Interviewer: The target is an allene oxide cyclase barrel-like domain-containing protein from Streptomyces, with this sequence: MKETPVTPTRVTPRPPATFTLTGTFELTDGVVGDDAGGCKGGDGYDDIFEGTAVTVYDAAGTVVATGYLGDSTREGGTCRFSVSVGGVPTGRGFYKVEVSHRGTVQLTEAQARAGLFGASLG

The starting minibinder is: GYRVVAYRLDNGTIAIELLMDGVVWQTILAKDYNEALRQMKNFPKEYIKVYSEELKKLWDKLQ

The two are predicted to dock like this:
């Protein structure tokens, strides 16, 4: 072999362009049963149910991904919803997540990637 | 260490953040000051820091 190929590019793992933000959202007041074996918000919280909009903003306040509250489980006076929002762009440092119109919850990119979104309303 | 931080969001909701080693691991959203005060009582007062002036006044009266 007269010439050894030179690899011109260092192997630098490229982070994924997007990730899925996961976690839980809990309603702790006004919980009622739904018609499908789960739970939802009653009076004063009737915007909180399986399918309620979840919006992800970057630090500048730009909407970067959307999703919905998923499956609900009633535990005593608490209604717990799964949260899974796909297509969240990487590289924004931190994110703000809002369920319905109930206020933004901040988390770092590391927390968002690790499934550590956690918030309650009551 | 463990800290509890309370402040008012732009929409009037009160955020109560639970921090462990400077990292927020849970956020409680309270619809008004009365519910926020109720939630704050669940934590040792030594760990609570309040950034809303009105909430701080109400909280200080309870101490």

Designer: All the structures and binding effects we discuss are computed predictions, not measurements.

Interviewer: Would T13S with L29Y be a gain or a loss for binding? Binder Thr13 grazes target Arg102. Binder Leu29, on strand 3, rests against target Val105 and Leu121 and pairs its backbone with Ser120 and Gly122.

Designer: A predicted loss, so the start remains the baseline. No reliable bound structure emerges. Tyrosine's hydroxyl may suit that greasy patch poorly, but either mutation could be responsible.

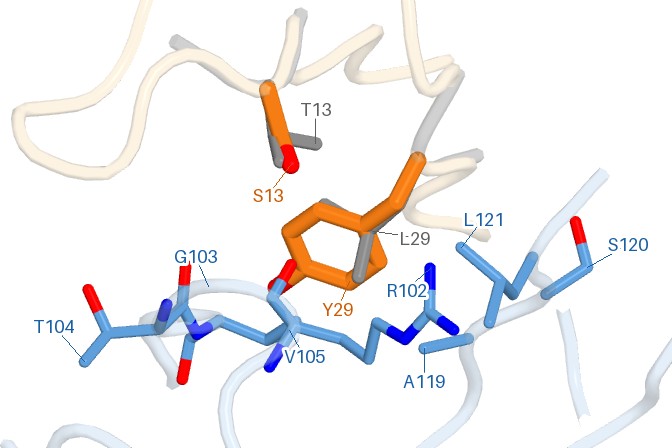
L29Y and T13S laid onto the earlier pose, with old side chains gray, new ones orange and target residues, including Arg102, Val105 and Leu121, blue. Dashes in these pictures mark polar contacts in a single prediction; some don't hold up in repeat predictions, and the text doesn't count them.

Interviewer: Does binding survive V23M and A30M intact? On strand 3, binder Val23 leans on target Gln111, and binder Ala30 just reaches target Gly122.

Designer: No, it is predicted to weaken. The binder's placement becomes uncertain, perhaps because a long methionine is hard to accommodate at one site or both.

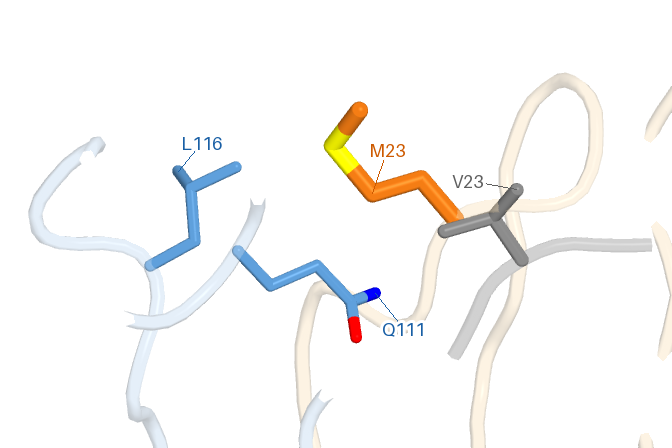
V23M beside target Gln111 and Leu116.

Interviewer: I'd welcome your opinion on whether L9Q pushes affinity up or down. Binder Leu9, on strand 1, lies against target Gly103.

Designer: Up, by prediction, and this becomes the baseline. Gln9 hydrogen-bonds to the backbone and side chain of target Thr104, which leucine cannot do. That apparently outweighs binder Lys31 losing its salt bridge to target Asp29 and its backbone bond to Gly122.

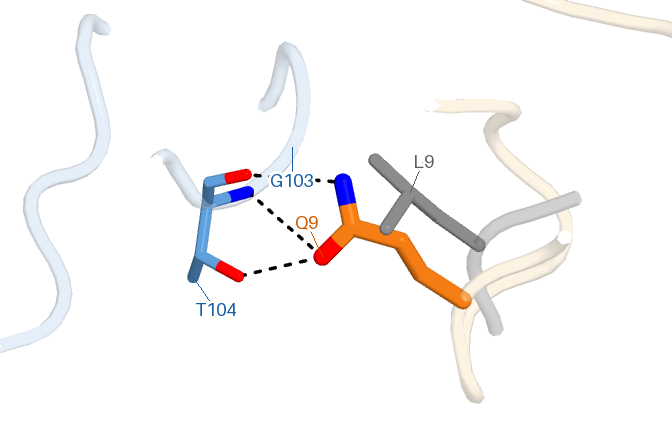
L9Q beside target Gly103 and Thr104.

Interviewer: Is T27R a gain or a loss? Binder Thr27, on strand 3, touches target Val105 and pairs its backbone with Gly118 and Ser120.

Designer: A large predicted loss, with no credible complex. Threonine is compact and favors strands, whereas a long, charged arginine probably fits badly where the backbones meet.

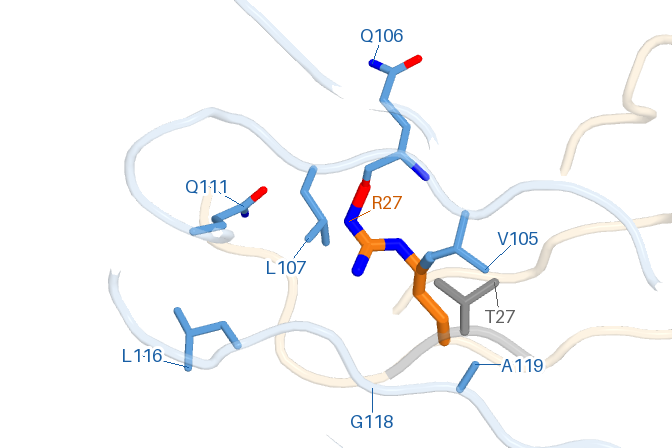
T27R among target Val105, Gln106, Gln111 and Gly118.

Interviewer: Does binding hold up under L29M and E35R? Binder Leu29 now contacts target Gly103, Val105 and Leu121, while Glu35, on the binder's helix, rests on target Gly122.

Designer: No, modelled binding weakens, although Arg35 forms a salt bridge with target Asp29 and binder Gln39 bonds to target Ser120. Met29 loses contact with target Leu121, and that packing may matter more than the added polar contacts.

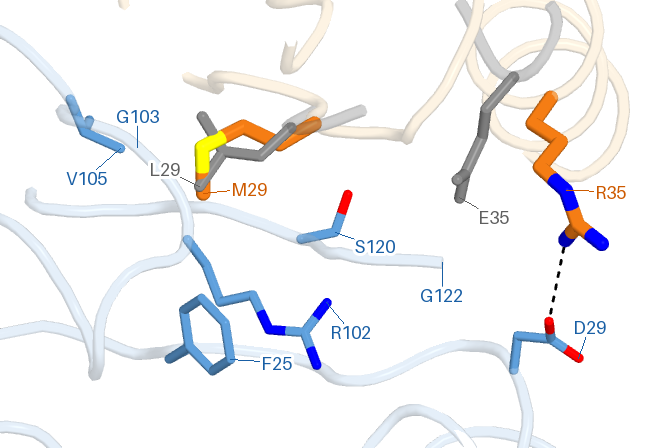
L29M and E35R with target Asp29, Val105, Ser120 and Gly122.

Interviewer: Do L29A and Q39R move affinity up or down? Binder Leu29 covers that same patch, and Gln39, on the binder's helix, skims target Gly122.

Designer: Far down in the prediction, and the binder finds no convincing position. Alanine is probably too short to cover the patch, though the arginine may contribute.

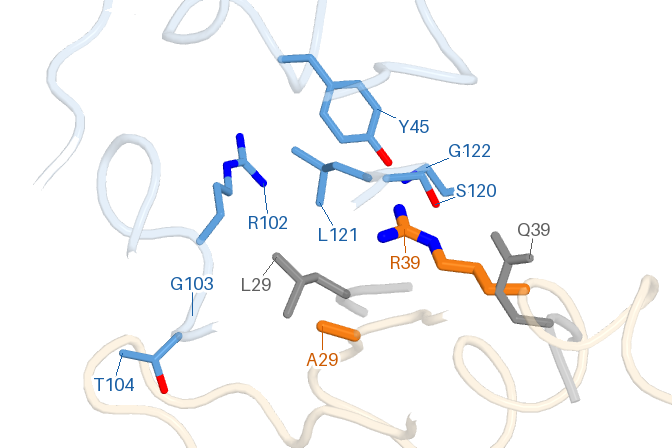
L29A and Q39R laid onto the earlier pose, near target Gly103, Leu121 and Gly122.

Interviewer: Would V23A with V24E be a gain or a loss? Binder Val23 now only brushes target Gln111, to which binder Val24 makes a backbone hydrogen bond.

Designer: A large computed loss. Ala23 has no lasting contact, Glu24 lies against target Leu116 instead, and binder Gln26 leaves target Gly118. Valines favor strands, so replacing both may loosen this end of strand 3.

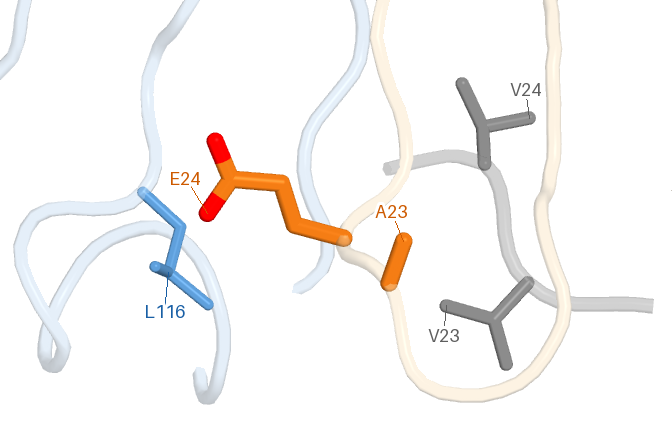
V24E and V23A near target Leu116, with the old binder laid onto the new pose.

Interviewer: Does binding survive L29F intact? Binder Leu29 sits against target Gly103, Val105 and Leu121.

Designer: Yes, predicted binding is about the same, so the baseline keeps leucine. Phe29 covers the same residues, suggesting there is room for a nonpolar ring. Binder Lys31 regains its bonds to target Asp29 and Gly122, while binder Gln9 trades target Thr104 for the backbone of Arg102.

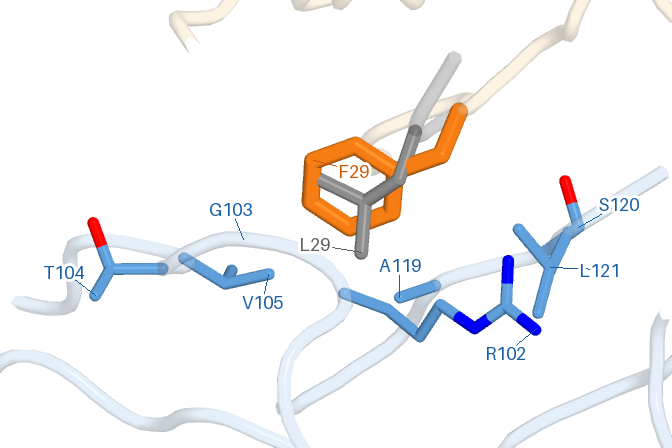
L29F against target Gly103, Val105 and Leu121.

Interviewer: What is your opinion of L29Y alone, replacing the same leucine on the same patch: up or down?

Designer: Sharply down, by prediction, with no dependable bound arrangement. Since phenylalanine is tolerated, the added hydroxyl is the likely problem, either crowding the site or being buried without a partner.

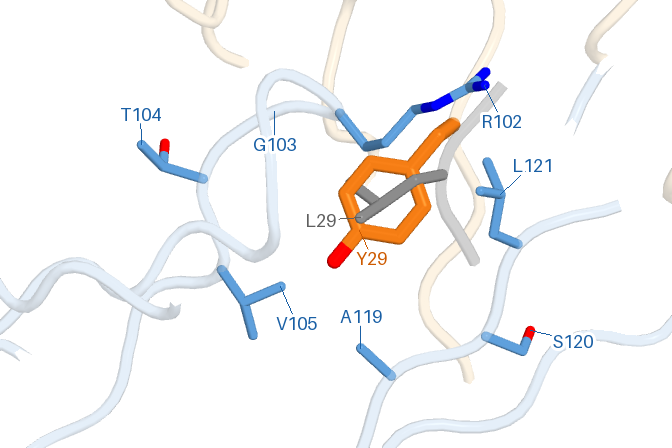
L29Y laid onto the earlier pose, by target Gly103, Val105 and Leu121.

Interviewer: Is I28V with L29E a gain or a loss? Binder Ile28 lightly touches target Ser120, next to the leucine's nonpolar contacts.

Designer: A heavy predicted loss, leaving the complex unresolved. Burying glutamate's charge against target Val105 and Leu121 is probably costly, though the valine's share is unknown.

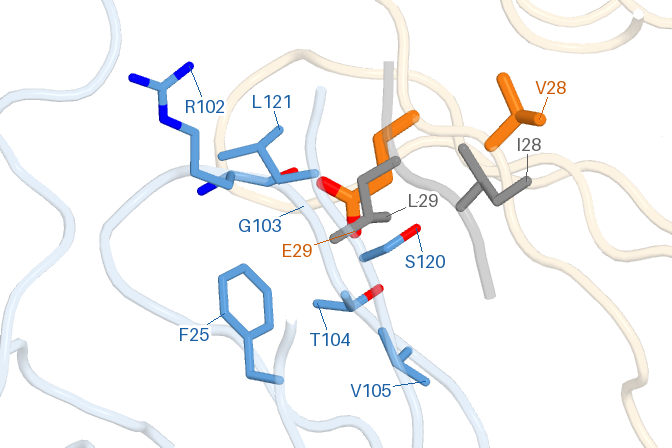
L29E and I28V laid onto the earlier pose, near target Val105, Ser120 and Leu121.

Interviewer: Does binding withstand N11K and T27N? Asn11, in a binder loop, grazes target Glu98, His101 and Gly103. Binder Thr27 meets target Val105, Gly118 and Ser120.

Designer: Yes, it is computed to be about level, and the baseline stays. Lys11 forms a salt bridge with target Glu98, while Asn27 keeps threonine's partners and adds target Ala119. Binder Gln9, Val24 and Gln26 give up contacts, so gains and losses may cancel.

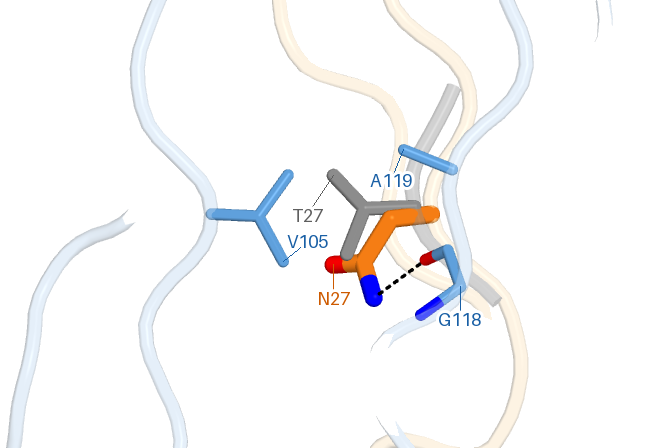
T27N with target Val105, Gly118 and Ala119.

Interviewer: Which way does L29S push affinity, given binder Leu29's contacts with target Gly103, Val105 and Leu121?

Designer: Steeply down in the prediction, without a trustworthy placement. Small, polar serine presumably cannot replace leucine's hydrophobic packing.

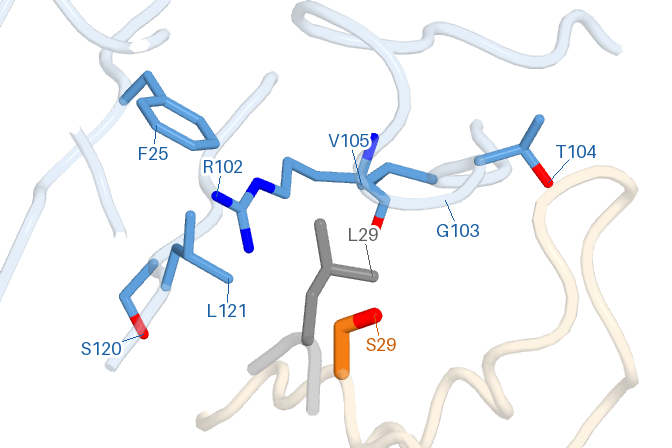
L29S laid onto the earlier pose, near target Phe25, Val105 and Leu121.

Interviewer: Would W25F with Q26H be a gain or a loss? On strand 3, binder Trp25 has no consistent target contact, and binder Gln26 rests on target Gly118.

Designer: A large predicted gain, and both enter the baseline. His26 lies along target Gly118, Ala119 and Ser120, hydrogen-bonding to Ser120 and the Gly118 backbone. Its ring seems to offer packing and polar bonds together. Phe25 makes no steady contact, but could help indirectly.

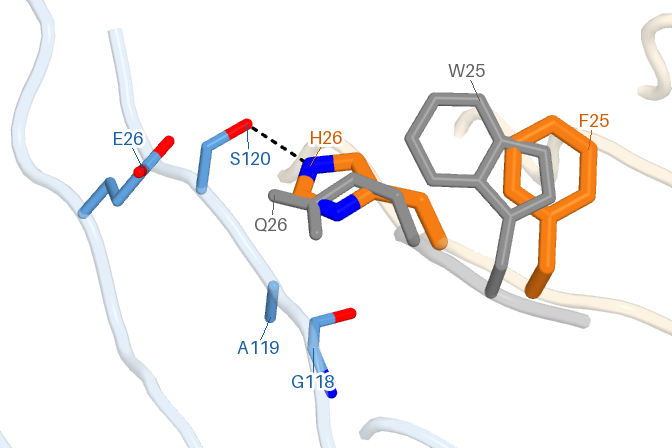
Q26H and W25F with target Gly118, Ala119 and Ser120.

Interviewer: Does binding survive E35Q and S52D intact? Binder Glu35 sits near the like charge of target Asp29, and Ser52, in a binder loop, has no regular target contact.

Designer: Yes, and it is predicted to improve, so both are carried forward. Gln35 hydrogen-bonds to target Asp29, Tyr45 and the Gly122 backbone, and binder Leu29 regains contact with target Leu121. Exchanging repulsion for hydrogen bonds is a plausible reason, though Asp52, still without a partner, isn't assessed separately.

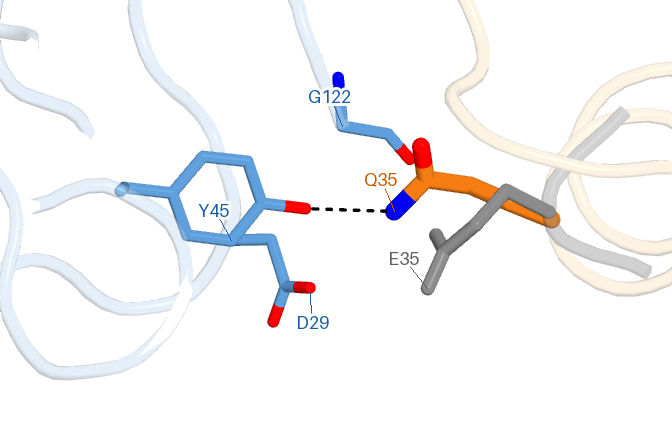
E35Q with target Asp29, Tyr45 and Gly122.

Interviewer: On this baseline, does L29Y send affinity up or down? Binder Leu29 covers target Gly103, Val105 and Leu121, with backbone bonds to Ser120 and Gly122.

Designer: Far down again, as modelled, with no settled complex. The improvements elsewhere apparently cannot compensate for the hydroxyl.

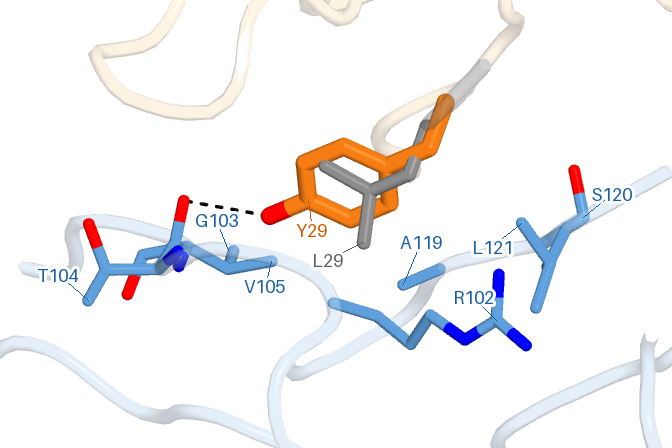
L29Y among target Gly103, Val105 and Leu121.

Interviewer: Is T27E with Q39S a gain or a loss? Binder Thr27 still touches target Val105 within the backbone pairing, and binder Gln39 now bonds to the backbone of target Gly122.

Designer: A large predicted loss, with no clear binding position. Like arginine, glutamate may be too long and charged for position 27, and serine may fall short of target Gly122.

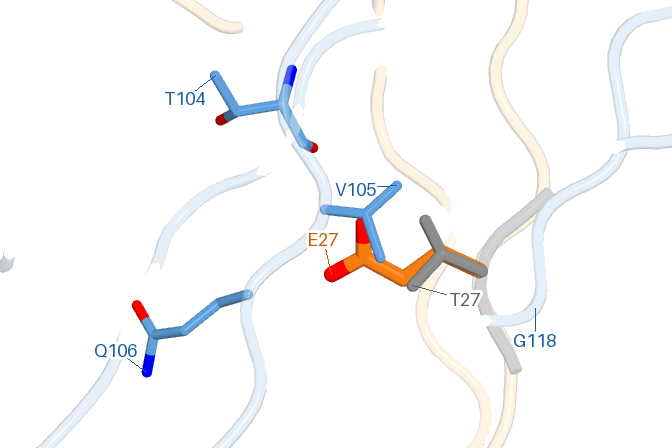
T27E near target Thr104, Val105, Gln106 and Gly118.

Interviewer: Does binding stay intact with H26Y and I28S? Binder His26 bonds to target Gly118 and Ser120, and binder Ile28 only brushes that serine.

Designer: No, it is expected to weaken greatly. Tyr26 keeps only the bond to target Ser120, and Ser28 remains marginal. Binder Gln9, Thr27 and Leu29 also lose contacts, so the bigger ring, the loss of strand-favoring isoleucine, or both may disturb the pairing.

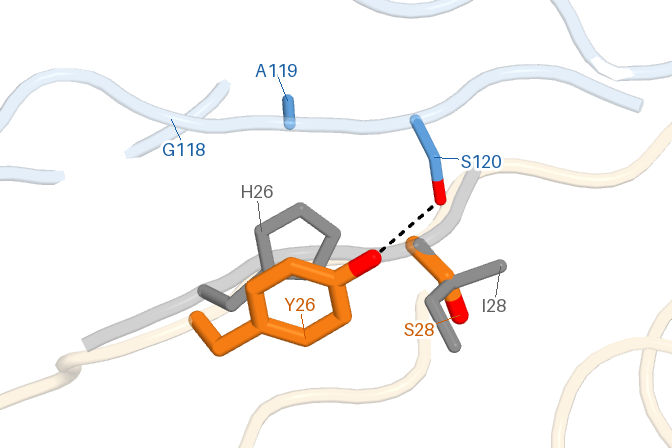
H26Y and I28S beside target Gly118, Ala119 and Ser120.

Interviewer: I'd welcome your view on F25Y with Q35L: up or down? Binder Phe25 skims target Gln111 and Gly118, and binder Gln35 bonds to target Asp29, Tyr45 and Gly122.

Designer: Neither direction, the prediction suggests, so the baseline stands. Tyr25 stays peripheral, and Leu35 touches target Gly122 without the hydrogen bonds. Perhaps removing the negative charge matters most here, or new contacts compensate: binder Thr13 with target Arg102, and binder Lys31 with target Tyr45.

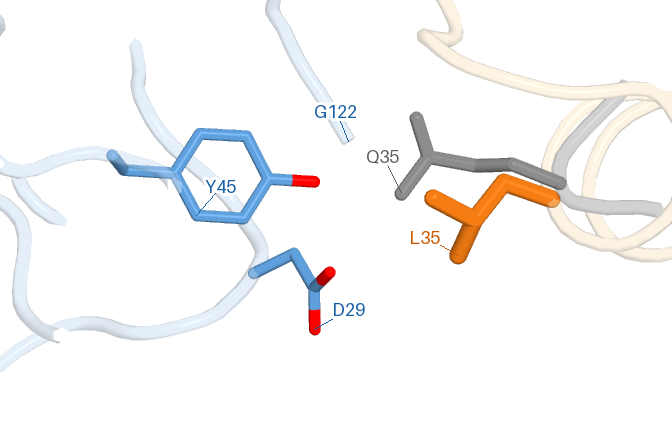
Q35L with target Asp29, Tyr45 and Gly122.

Interviewer: Would Q9D be a gain or a loss? Binder Gln9 lies on target Gly103 and hydrogen-bonds to Thr104.

Designer: A predicted loss. Asp9 hardly reaches either residue, and binder Asn11 loses its bond to the backbone of target His101. Aspartate is probably too short, and it lacks glutamine's hydrogen-bond donor.

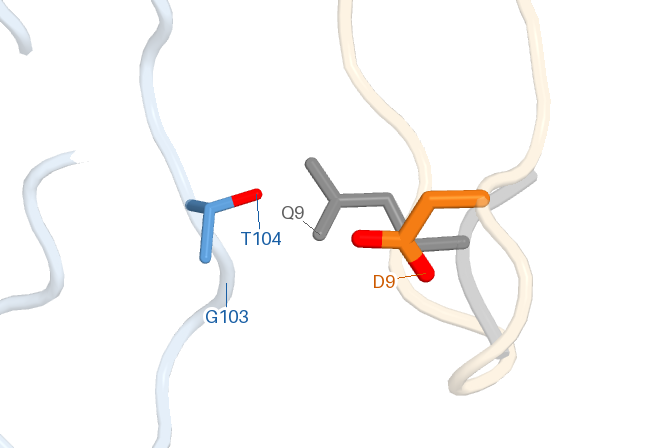
Q9D beside target Gly103 and Thr104.

Interviewer: Which design comes out best overall?

Designer: The one carrying L9Q, W25F, Q26H, E35Q and S52D, which has a confidently modelled interface and is predicted to bind far better than the start: GYRVVAYRQDNGTIAIELLMDGVVFHTILAKDYNQALRQMKNFPKEYIKVYDEELKKLWDKLQ

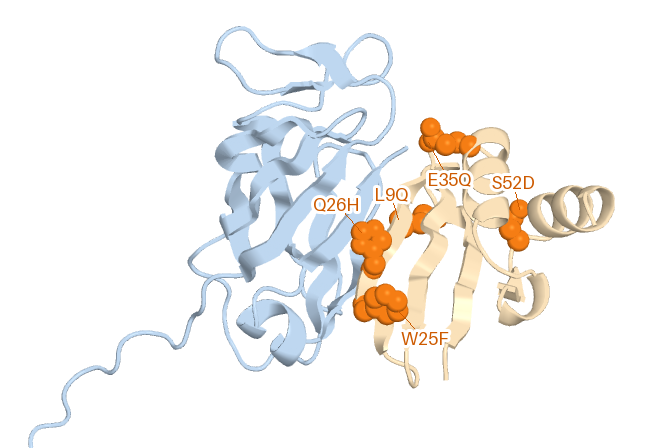
The whole final complex, with the target pale blue, the binder pale orange and side chains that differ from the start as orange spheres.

Interviewer: What does this target want from a binder?

Designer: The predictions favor a binder strand that pairs its backbone with target Gly118, Ser120 and Gly122. On that strand, position 29 needs a sizeable nonpolar side chain, leucine or phenylalanine, against target Val105 and Leu121. Binder position 27 suits something compact and uncharged, such as threonine. Histidine at 26, introduced alongside phenylalanine at 25, adds both packing and hydrogen bonds.

Around the strand, they favor glutamine at binder position 9 to reach target Thr104, and a neutral residue at binder position 35 beside target Asp29. Binder Asn11, Val24 and Gln39 complete the interface, meeting target His101, Gln111 and Gly122 respectively.

They argue against tyrosine or serine at binder position 29, arginine at 27 and aspartate at 9. Alanine or glutamate at 29, glutamate at 27, tyrosine at 26 and replacing the valines at 23 and 24 also look unfavorable, though that evidence comes only from paired mutations.